The target is the small subunit of molybdopterin converting factor from Actinomycetes.

Target sequence: MAEPGPVSGPRVVVVTLRYYAAARAAAGVDSEKVELPAPATVADALAVGVHRHGDVLERVLRRCSYLLGEVAVHTAATAVTDGDAIDVLPPFAGG

Starting nanobody, numbered sequentially along its chain: EVQLVESGGGVVQPGGSLRLSCVASRILLFLPPMAWYRQTPGNQRDWLATINTAGGTDYADSVKGRFTVSRDNAKNTVYLQMNSLRPEDTALYYCRDQVADYWGQGTLVTVSS

The two are predicted to dock like this:
């Protein structure tokens, strides 16, 4: 086991990123859990996704909309709490 | 392959102030969630402060009201403003990228008469 960490650490929250369509293809997974130091935002969770999956996902995310729970996210600074789910929804092209 | 470099440490008298900097070696669109920790010889690293990508912050009780974390995205830098310093604040101070789990090499702060 690694050496014990700090005596006290930041509070953490765990959220789930769920990737759809082009975002799923770019991430290579349907969903993943993300551990974040509190206070945490949608942007923080997305930063973990970009770190794990790279620039292809980052480009897709620029065009995505997001749901937190089932509520539209209007700003990436929106707070998240432990157990929240974020749906990553790329736009759908119309005919 | 992002490296973190802390600076700004030094010797200061009790009651004094210092500002530490943590610069990422590569230009990033913006810094991920970052934290400051400190460590005394023979002890574990203690968490001090966190700043998220949106600028939201949290602090350990031991430094709340005395230390302020901030960031400057244009300079790819995170700061720790330390006021009302005490001898027990003497430590090696580290910044940490909380997403990639990278640590800097540390900058030494000594608070002594």
């Amino acid at each position: 086991m690694a050496e014990p960490g700090p005596v006290s650490g930041p509070r953490v929250v765990v959220v789930t990123l769920r990737y759809y369509a082009a975002a799923r293809a770019a991430a290579g997974v349907d969903s993943e859990k993300v551990e974040l130091p509190a206070p945490a935002t949608v942007a923080d969770a997305l930063a973990v996704g970009v770190h794990r999956h790279g620039d292809v996902l980052e480009r897709v995310l620029r065009r995505c909309s997001y749901l937190l729970g089932e509520v539209a996210v209007h700003t990436a600074a929106t707070a998240v709490t432990d157990g929240d789910a974020i749906d990553v929804l790329p736009p759908f092209a119309g005919g | 392959e992002v490296q973190l470099v802390e600076s700004g440490g030094g010797v200061v008298q009790p009651g004094g102030s210092l500002r530490l900097s943590c610069v990422a070696s590569r230009i990033l669109l913006f810094l991920p969630p970052m934290a400051w920790y400190r460590q005394t010889p023979g002890n574990q690293r203690d968490w001090l402060a966190t700043i998220n990508t949106a600028g939201g912050t949290d602090y350990a009780d031991s430094v709340k009201g005395r230390f302020t974390v901030s960031r400057d995205n244009a300079k790819n830098t995170v700061y720790l403003q330390m006021n009302s310093l005490r001898p027990e604040d003497t430590a090696l101070y580290y910044c940490r990228d909380q997403v990639a789990d990278y640590w800097g090499q540390g900058t030494l702060v000594t608070v002594s008469s």

All structures here, and all verdicts on whether binding rises, falls or holds, are computed rather than measured.

What does T50M+N52K, in CDR2 of the starting nanobody, do to complex formation?

Prediction: Complex formation is strongly disfavoured. In the starting design, T50 rests against target P37, and N52 hydrogen-bonds to the backbone of target P39. The variant cannot be placed reliably on the target. Two long, flexible side chains may fit poorly where short ones sit close to this target loop, though their effects cannot be separated. The starting design remains the baseline.

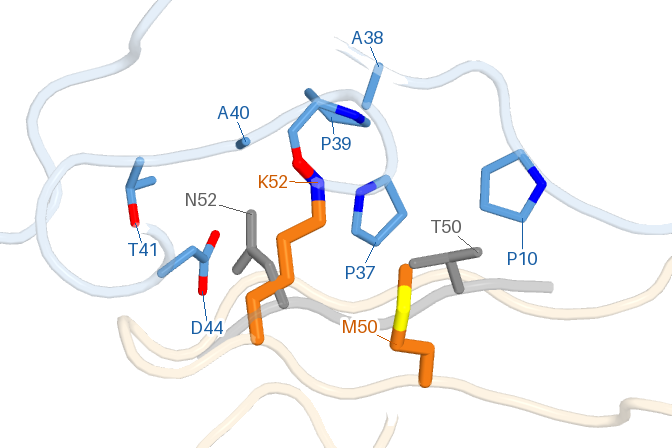
T50M+N52K near target P37, P39 and D44, with old side chains in gray, new ones in orange and target residues in blue. These views use one predicted model apiece and draw its polar contacts as dashes; some don't hold up in repeat predictions, and the text doesn't count them.

Would the A54H+A100H variant bind more weakly than the baseline, or more strongly?

Prediction: More weakly, most likely. A54 in CDR2 lies against target A77, while A100 in CDR3 only grazes target H51. With both histidines present, no dependable binding arrangement emerges. An imidazole ring is larger and more polar than a methyl group and may be hard to accommodate at either site. Both alanines stay.

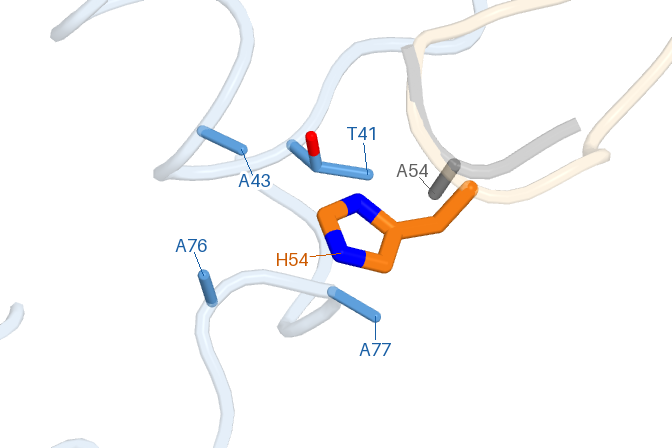
A54H beside target T41, A43, A76 and A77.

Which word fits the binding of the L28S+F30M variant: stronger or weaker?

Prediction: Stronger. These CDR1 replacements exchange a leucine for a small polar residue and an aromatic ring for a flexible hydrophobic chain. Neither position touches the target consistently in either design, so the contacts do not explain the gain. L28S+F30M is carried into the new baseline.

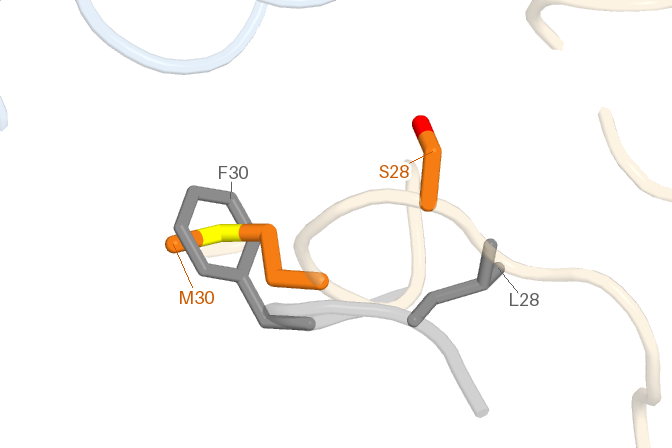
L28S+F30M, with no target residue near enough to be drawn.

Does N52S improve binding to the target?

Prediction: No, it is expected to make binding far worse. The amide of binder N52 reaches the backbone of target P39, whereas serine only brushes target P39 and D44. Serine can form hydrogen bonds too, but it is probably too short to make this one. Because the replacement is made alone, it shows how much this CDR2 position matters. N52 is retained.

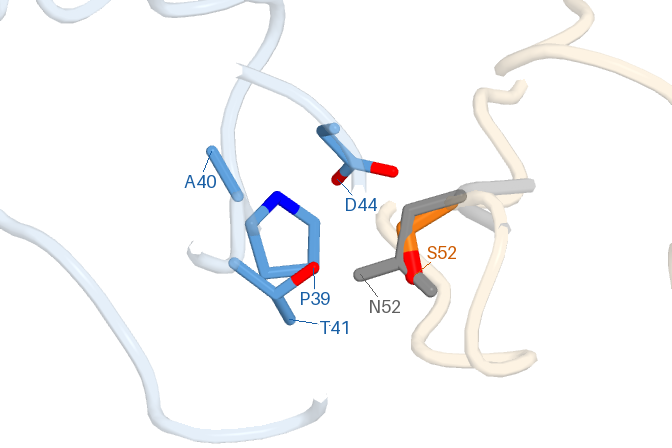
N52S next to target P39, A40, T41 and D44.

Where does the P33L variant land relative to the baseline?

Prediction: Below it. P33 in CDR1 sits against target D44. Leucine keeps that contact and adds target P37, while binder N52 gains packing against target P39. These extra contacts do not account for the decline. Proline restricts the backbone, and leucine may give up that restraint without enough in return. The baseline keeps P33.

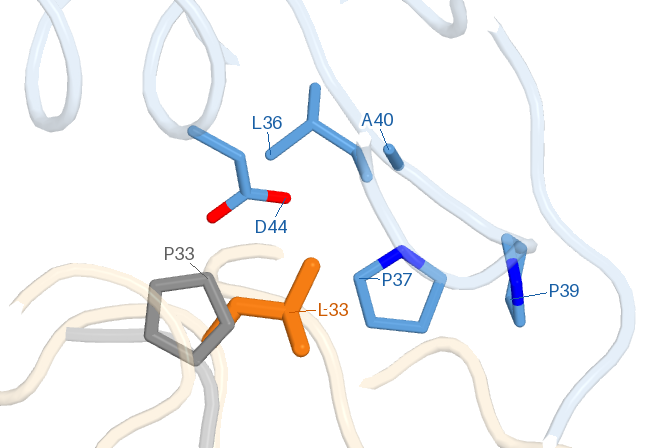
P33L among target L36, P37, P39, A40 and D44.

Does L29R+T53S improve, impair or maintain binding?

Prediction: It likely improves binding. In CDR1, L29 hardly reaches target E58 and R62. Arginine lies against E58 and forms a salt bridge with it, although it also comes near the positive charge of R62.

In CDR2, S53 preserves the side-chain and backbone hydrogen bonds that threonine makes to target D44. It gives up packing against D44 and adds a hydrogen bond to target T41. Either new polar interaction could contribute, as could a new contact between binder P33 and target P37. Both replacements join the baseline.

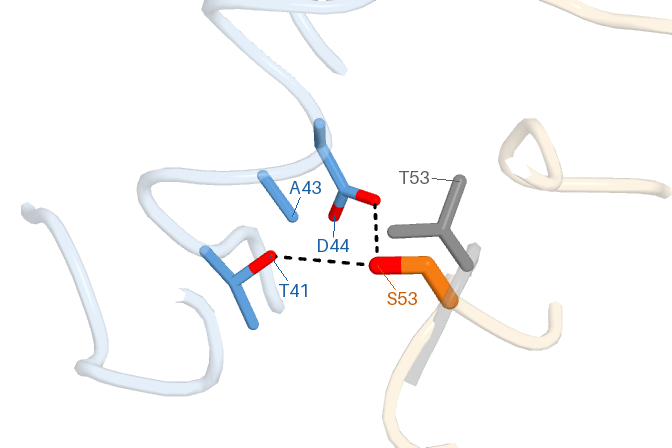
T53S beside target T41, A43 and D44.

How does D58E+V99A affect complex formation?

Prediction: Complex formation is disfavoured. D58 in CDR2 forms a salt bridge with target R11, which the longer glutamate preserves. V99 in CDR3 nestles against target helix residues A47, V48 and H51, but alanine reaches only the first two. Reduced coverage of the helix is a plausible cost, though a penalty from the longer acid cannot be excluded. Neither replacement is kept.

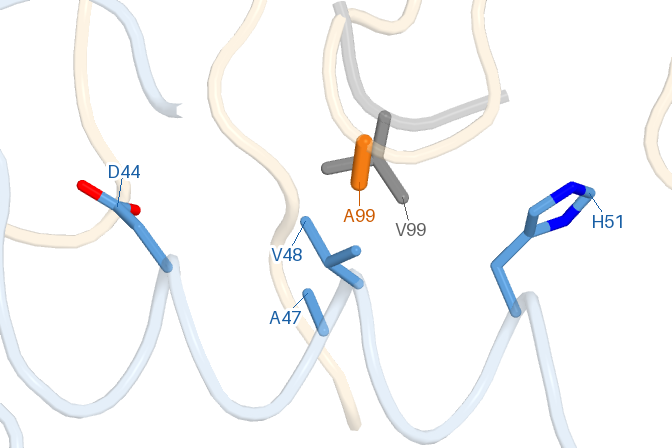
V99A facing target D44, A47, V48 and H51.

Would G56Y+T57M make binding weaker than the baseline's, or stronger?

Prediction: Much weaker, most likely. G56 and T57 in CDR2 both skim target P39. The tyrosine settles against target P39 and T41, while the methionine finds no lasting partner. Those contacts do not explain so large a drop. Glycine permits backbone angles that other residues resist, so strain in the binder loop is one possibility. The baseline is unchanged.

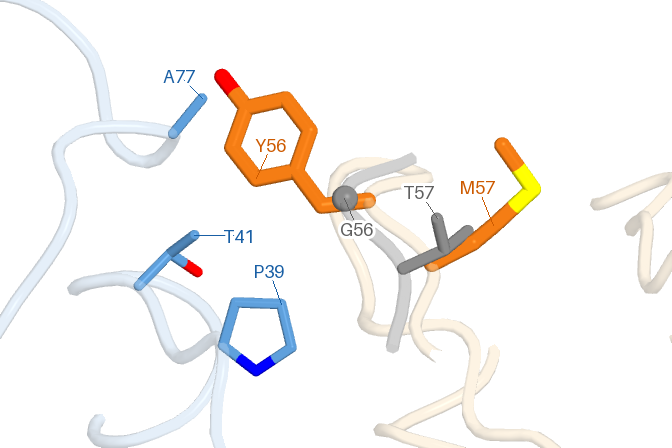
G56Y+T57M near target P39, T41 and A77.

Is stronger or weaker the word for the S53G+A54V variant's binding?

Prediction: Weaker. Glycine at binder position 53 retains the backbone hydrogen bond to target D44, but it has no hydroxyl to bond with target T41 and D44. Valine at position 54 touches target A77, just as alanine does. The lost hydrogen bonds offer a reasonable explanation, although valine's added bulk may also count. S53 and A54 remain.

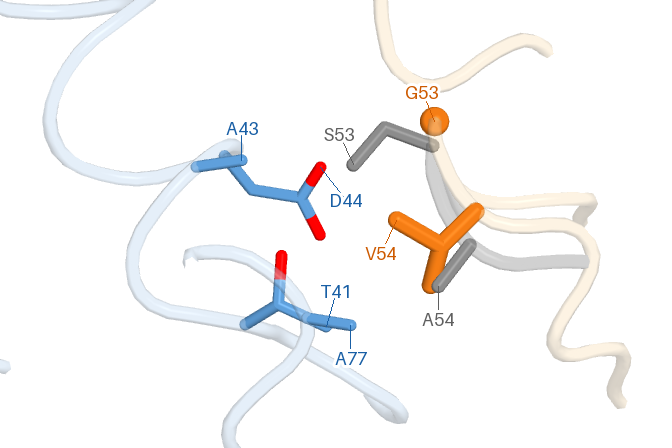
S53G+A54V alongside target T41, A43, D44 and A77.

Does R29L+D58N improve binding to the target?

Prediction: No, modelled binding gets worse. Returning binder position 29 to leucine removes its packing and salt bridge with target E58. At binder position 58, asparagine resembles aspartate in shape but lacks its charge, and the salt bridge to target R11 gives way to glancing contacts with target R11, A38 and P39. Binder P33 also loses touch with target P37. Removing two charge pairs probably hurts, in unknown shares, and the variant is dropped.

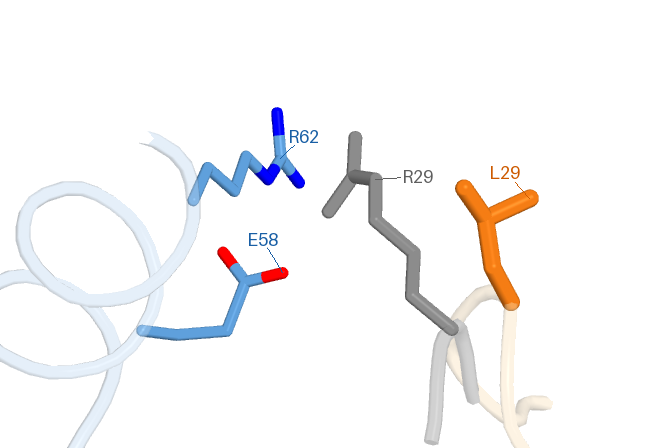
R29L near target E58 and R62.

Where does the R29F+D58N variant stand against the baseline?

Prediction: Below it. Phenylalanine at binder position 29 makes no consistent contact in place of arginine's pairing with target E58. Binder N58 again forms no salt bridge and only grazes target A38 and P39. A hydrophobic group seems a poor match for this charged patch, but both this variant and the preceding one carry D58N, so neither isolates position 29. R29 and D58 stay.

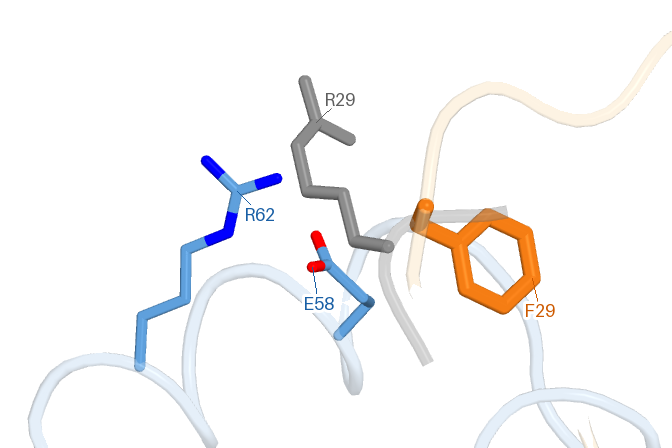
R29F near target E58 and R62.

What is the effect of M30Y+P33Y on complex formation?

Prediction: Complex formation is essentially unaffected. In the present baseline, M30 in CDR1 lies against target helix residues L46, A47 and V50. Tyrosine keeps these and adds target A43. At binder position 33, proline touches target P37 and D44, whereas tyrosine touches target L36 and D44 and hydrogen-bonds to the P37 backbone. Binder T50 shifts from target P37 to P39.

There appears to be room for both rings, though a gain at one site could mask a loss at the other. The baseline keeps M30 and P33.

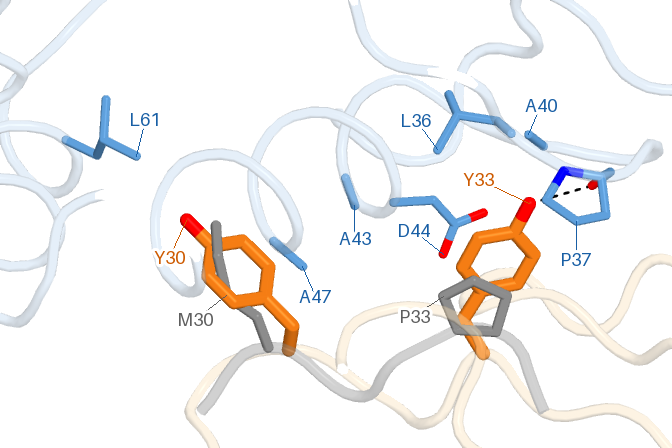
M30Y+P33Y with target residues including L36, P37, A43, D44 and A47.

Would the Q98M variant bind less tightly than the baseline, or more tightly?

Prediction: More tightly, most likely. Glutamine and methionine at this CDR3 position both lean on target P37, so the partner is the same. A proline ring presents a nonpolar surface, which plausibly suits methionine better than an amide that must shed water without gaining a hydrogen bond to the target. Q98M enters the baseline.

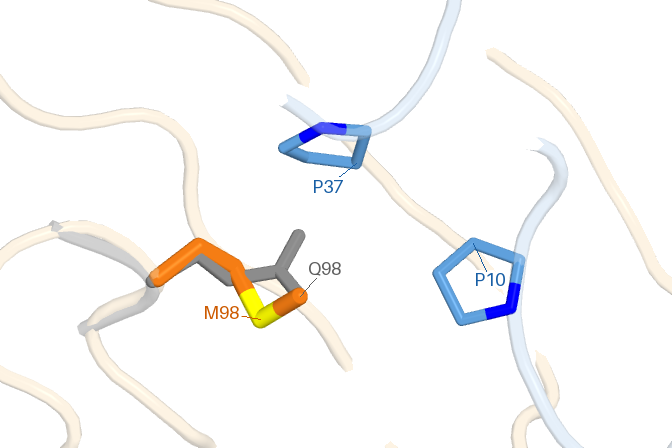
Q98M beside target P10 and P37.

Which describes the binding of the P33H+S53L variant: stronger or weaker?

Prediction: Weaker. Histidine at binder position 33 stays against target P37 and hydrogen-bonds to its backbone, but loses proline's contact with target D44. Leucine at binder position 53 meets target A43 and D44 and keeps the backbone hydrogen bond, while forfeiting serine's side-chain bonds to target T41 and D44. Binder M30 also comes away from target L46, A47 and V50, suggesting that the pair disturbs how CDR1 sits on the helix. Neither replacement is adopted.

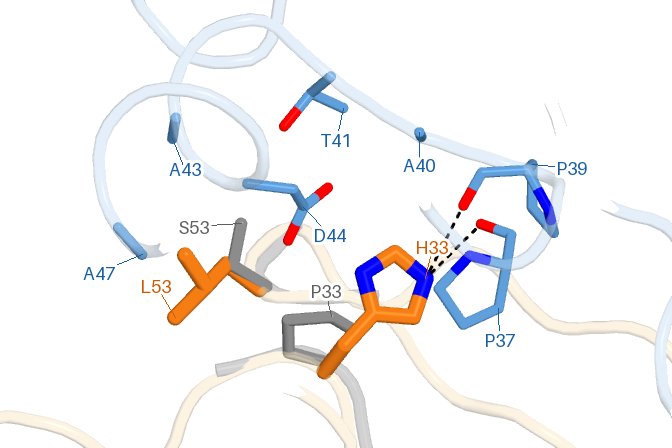
P33H+S53L with target residues including P37, T41, A43 and D44.

Does V99T improve binding to the target?

Prediction: No, binding is expected to worsen. Threonine has nearly the shape of valine, with a hydroxyl in place of one methyl. It holds on to target A47 and V48 but loses target H51, which binder A100 now touches. Alanine at position 99 loses the same contact, so the site appears to favour a nonpolar side chain large enough to span this part of the helix. V99 is kept.

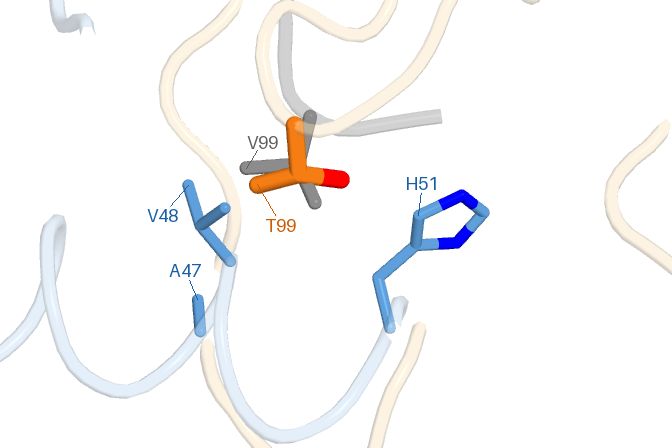
V99T facing target A47, V48 and H51.

Where does the N52W variant land relative to the baseline?

Prediction: Far below it. Binder N52 supplies a hydrogen bond to the target P39 backbone, and with tryptophan there the nanobody has no trustworthy placement. The indole is probably too bulky to take over that role. Since the smaller serine also fares badly, the position seems to depend on asparagine's particular reach and bonding geometry. N52 stays.

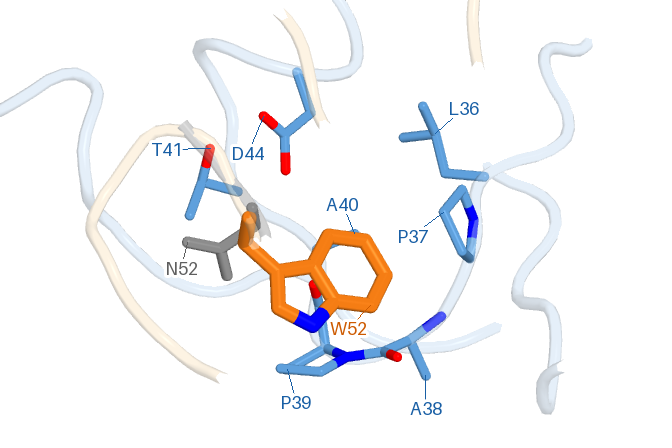
N52W laid onto the baseline's pose, near target residues including P37, P39, T41 and D44.

The best design overall carries L28S+L29R+F30M+T53S+Q98M. It is predicted to bind far better than the starting nanobody, and its interface is modelled with confidence.

Final sequence: EVQLVESGGGVVQPGGSLRLSCVASRISRMLPPMAWYRQTPGNQRDWLATINSAGGTDYADSVKGRFTVSRDNAKNTVYLQMNSLRPEDTALYYCRDMVADYWGQGTLVTVSS

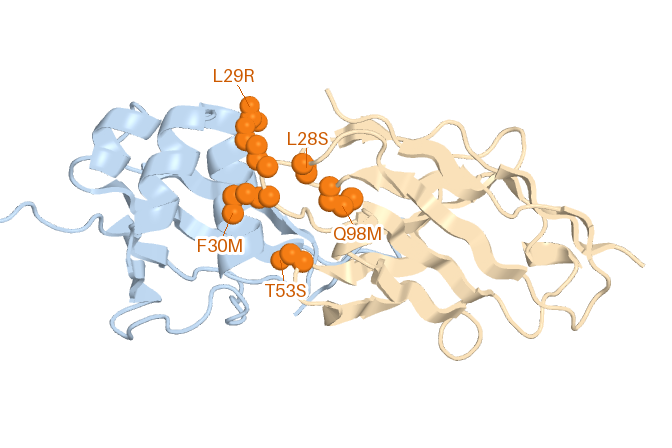
The whole final complex, with the target in pale blue, the binder in pale orange and side chains that differ from the start as orange spheres.

Against this target, the predictions favour compact polar residues in the binder's CDR2: N52 to bond with the backbone of target P39, and S53 to bond with target T41 and D44. Around them, they favour nonpolar packing, with binder M98 on target P37, binder V99 on target A47, V48 and H51, and binder M30 on target L46, A47 and V50. Proline serves at binder position 33, although tyrosines at 30 and 33 together do about as well. Framework W47, never varied, makes a backbone hydrogen bond with target S8 and covers target G9 and P10.

The favoured designs also offer complementary charges. Binder D58 pairs with target R11, and binder R29 reaches an acidic patch, where in the final model it lies against target V50 and E58 and forms its salt bridge with target D55.

The predictions argue against replacing N52, making position 99 polar or putting leucine at 33. Less directly, paired replacements warn against removing the charges at 29 and 58, losing the hydroxyl at 53, or adding bulk at 50, 54, 56 and 57, even when a larger side chain touches more of the target.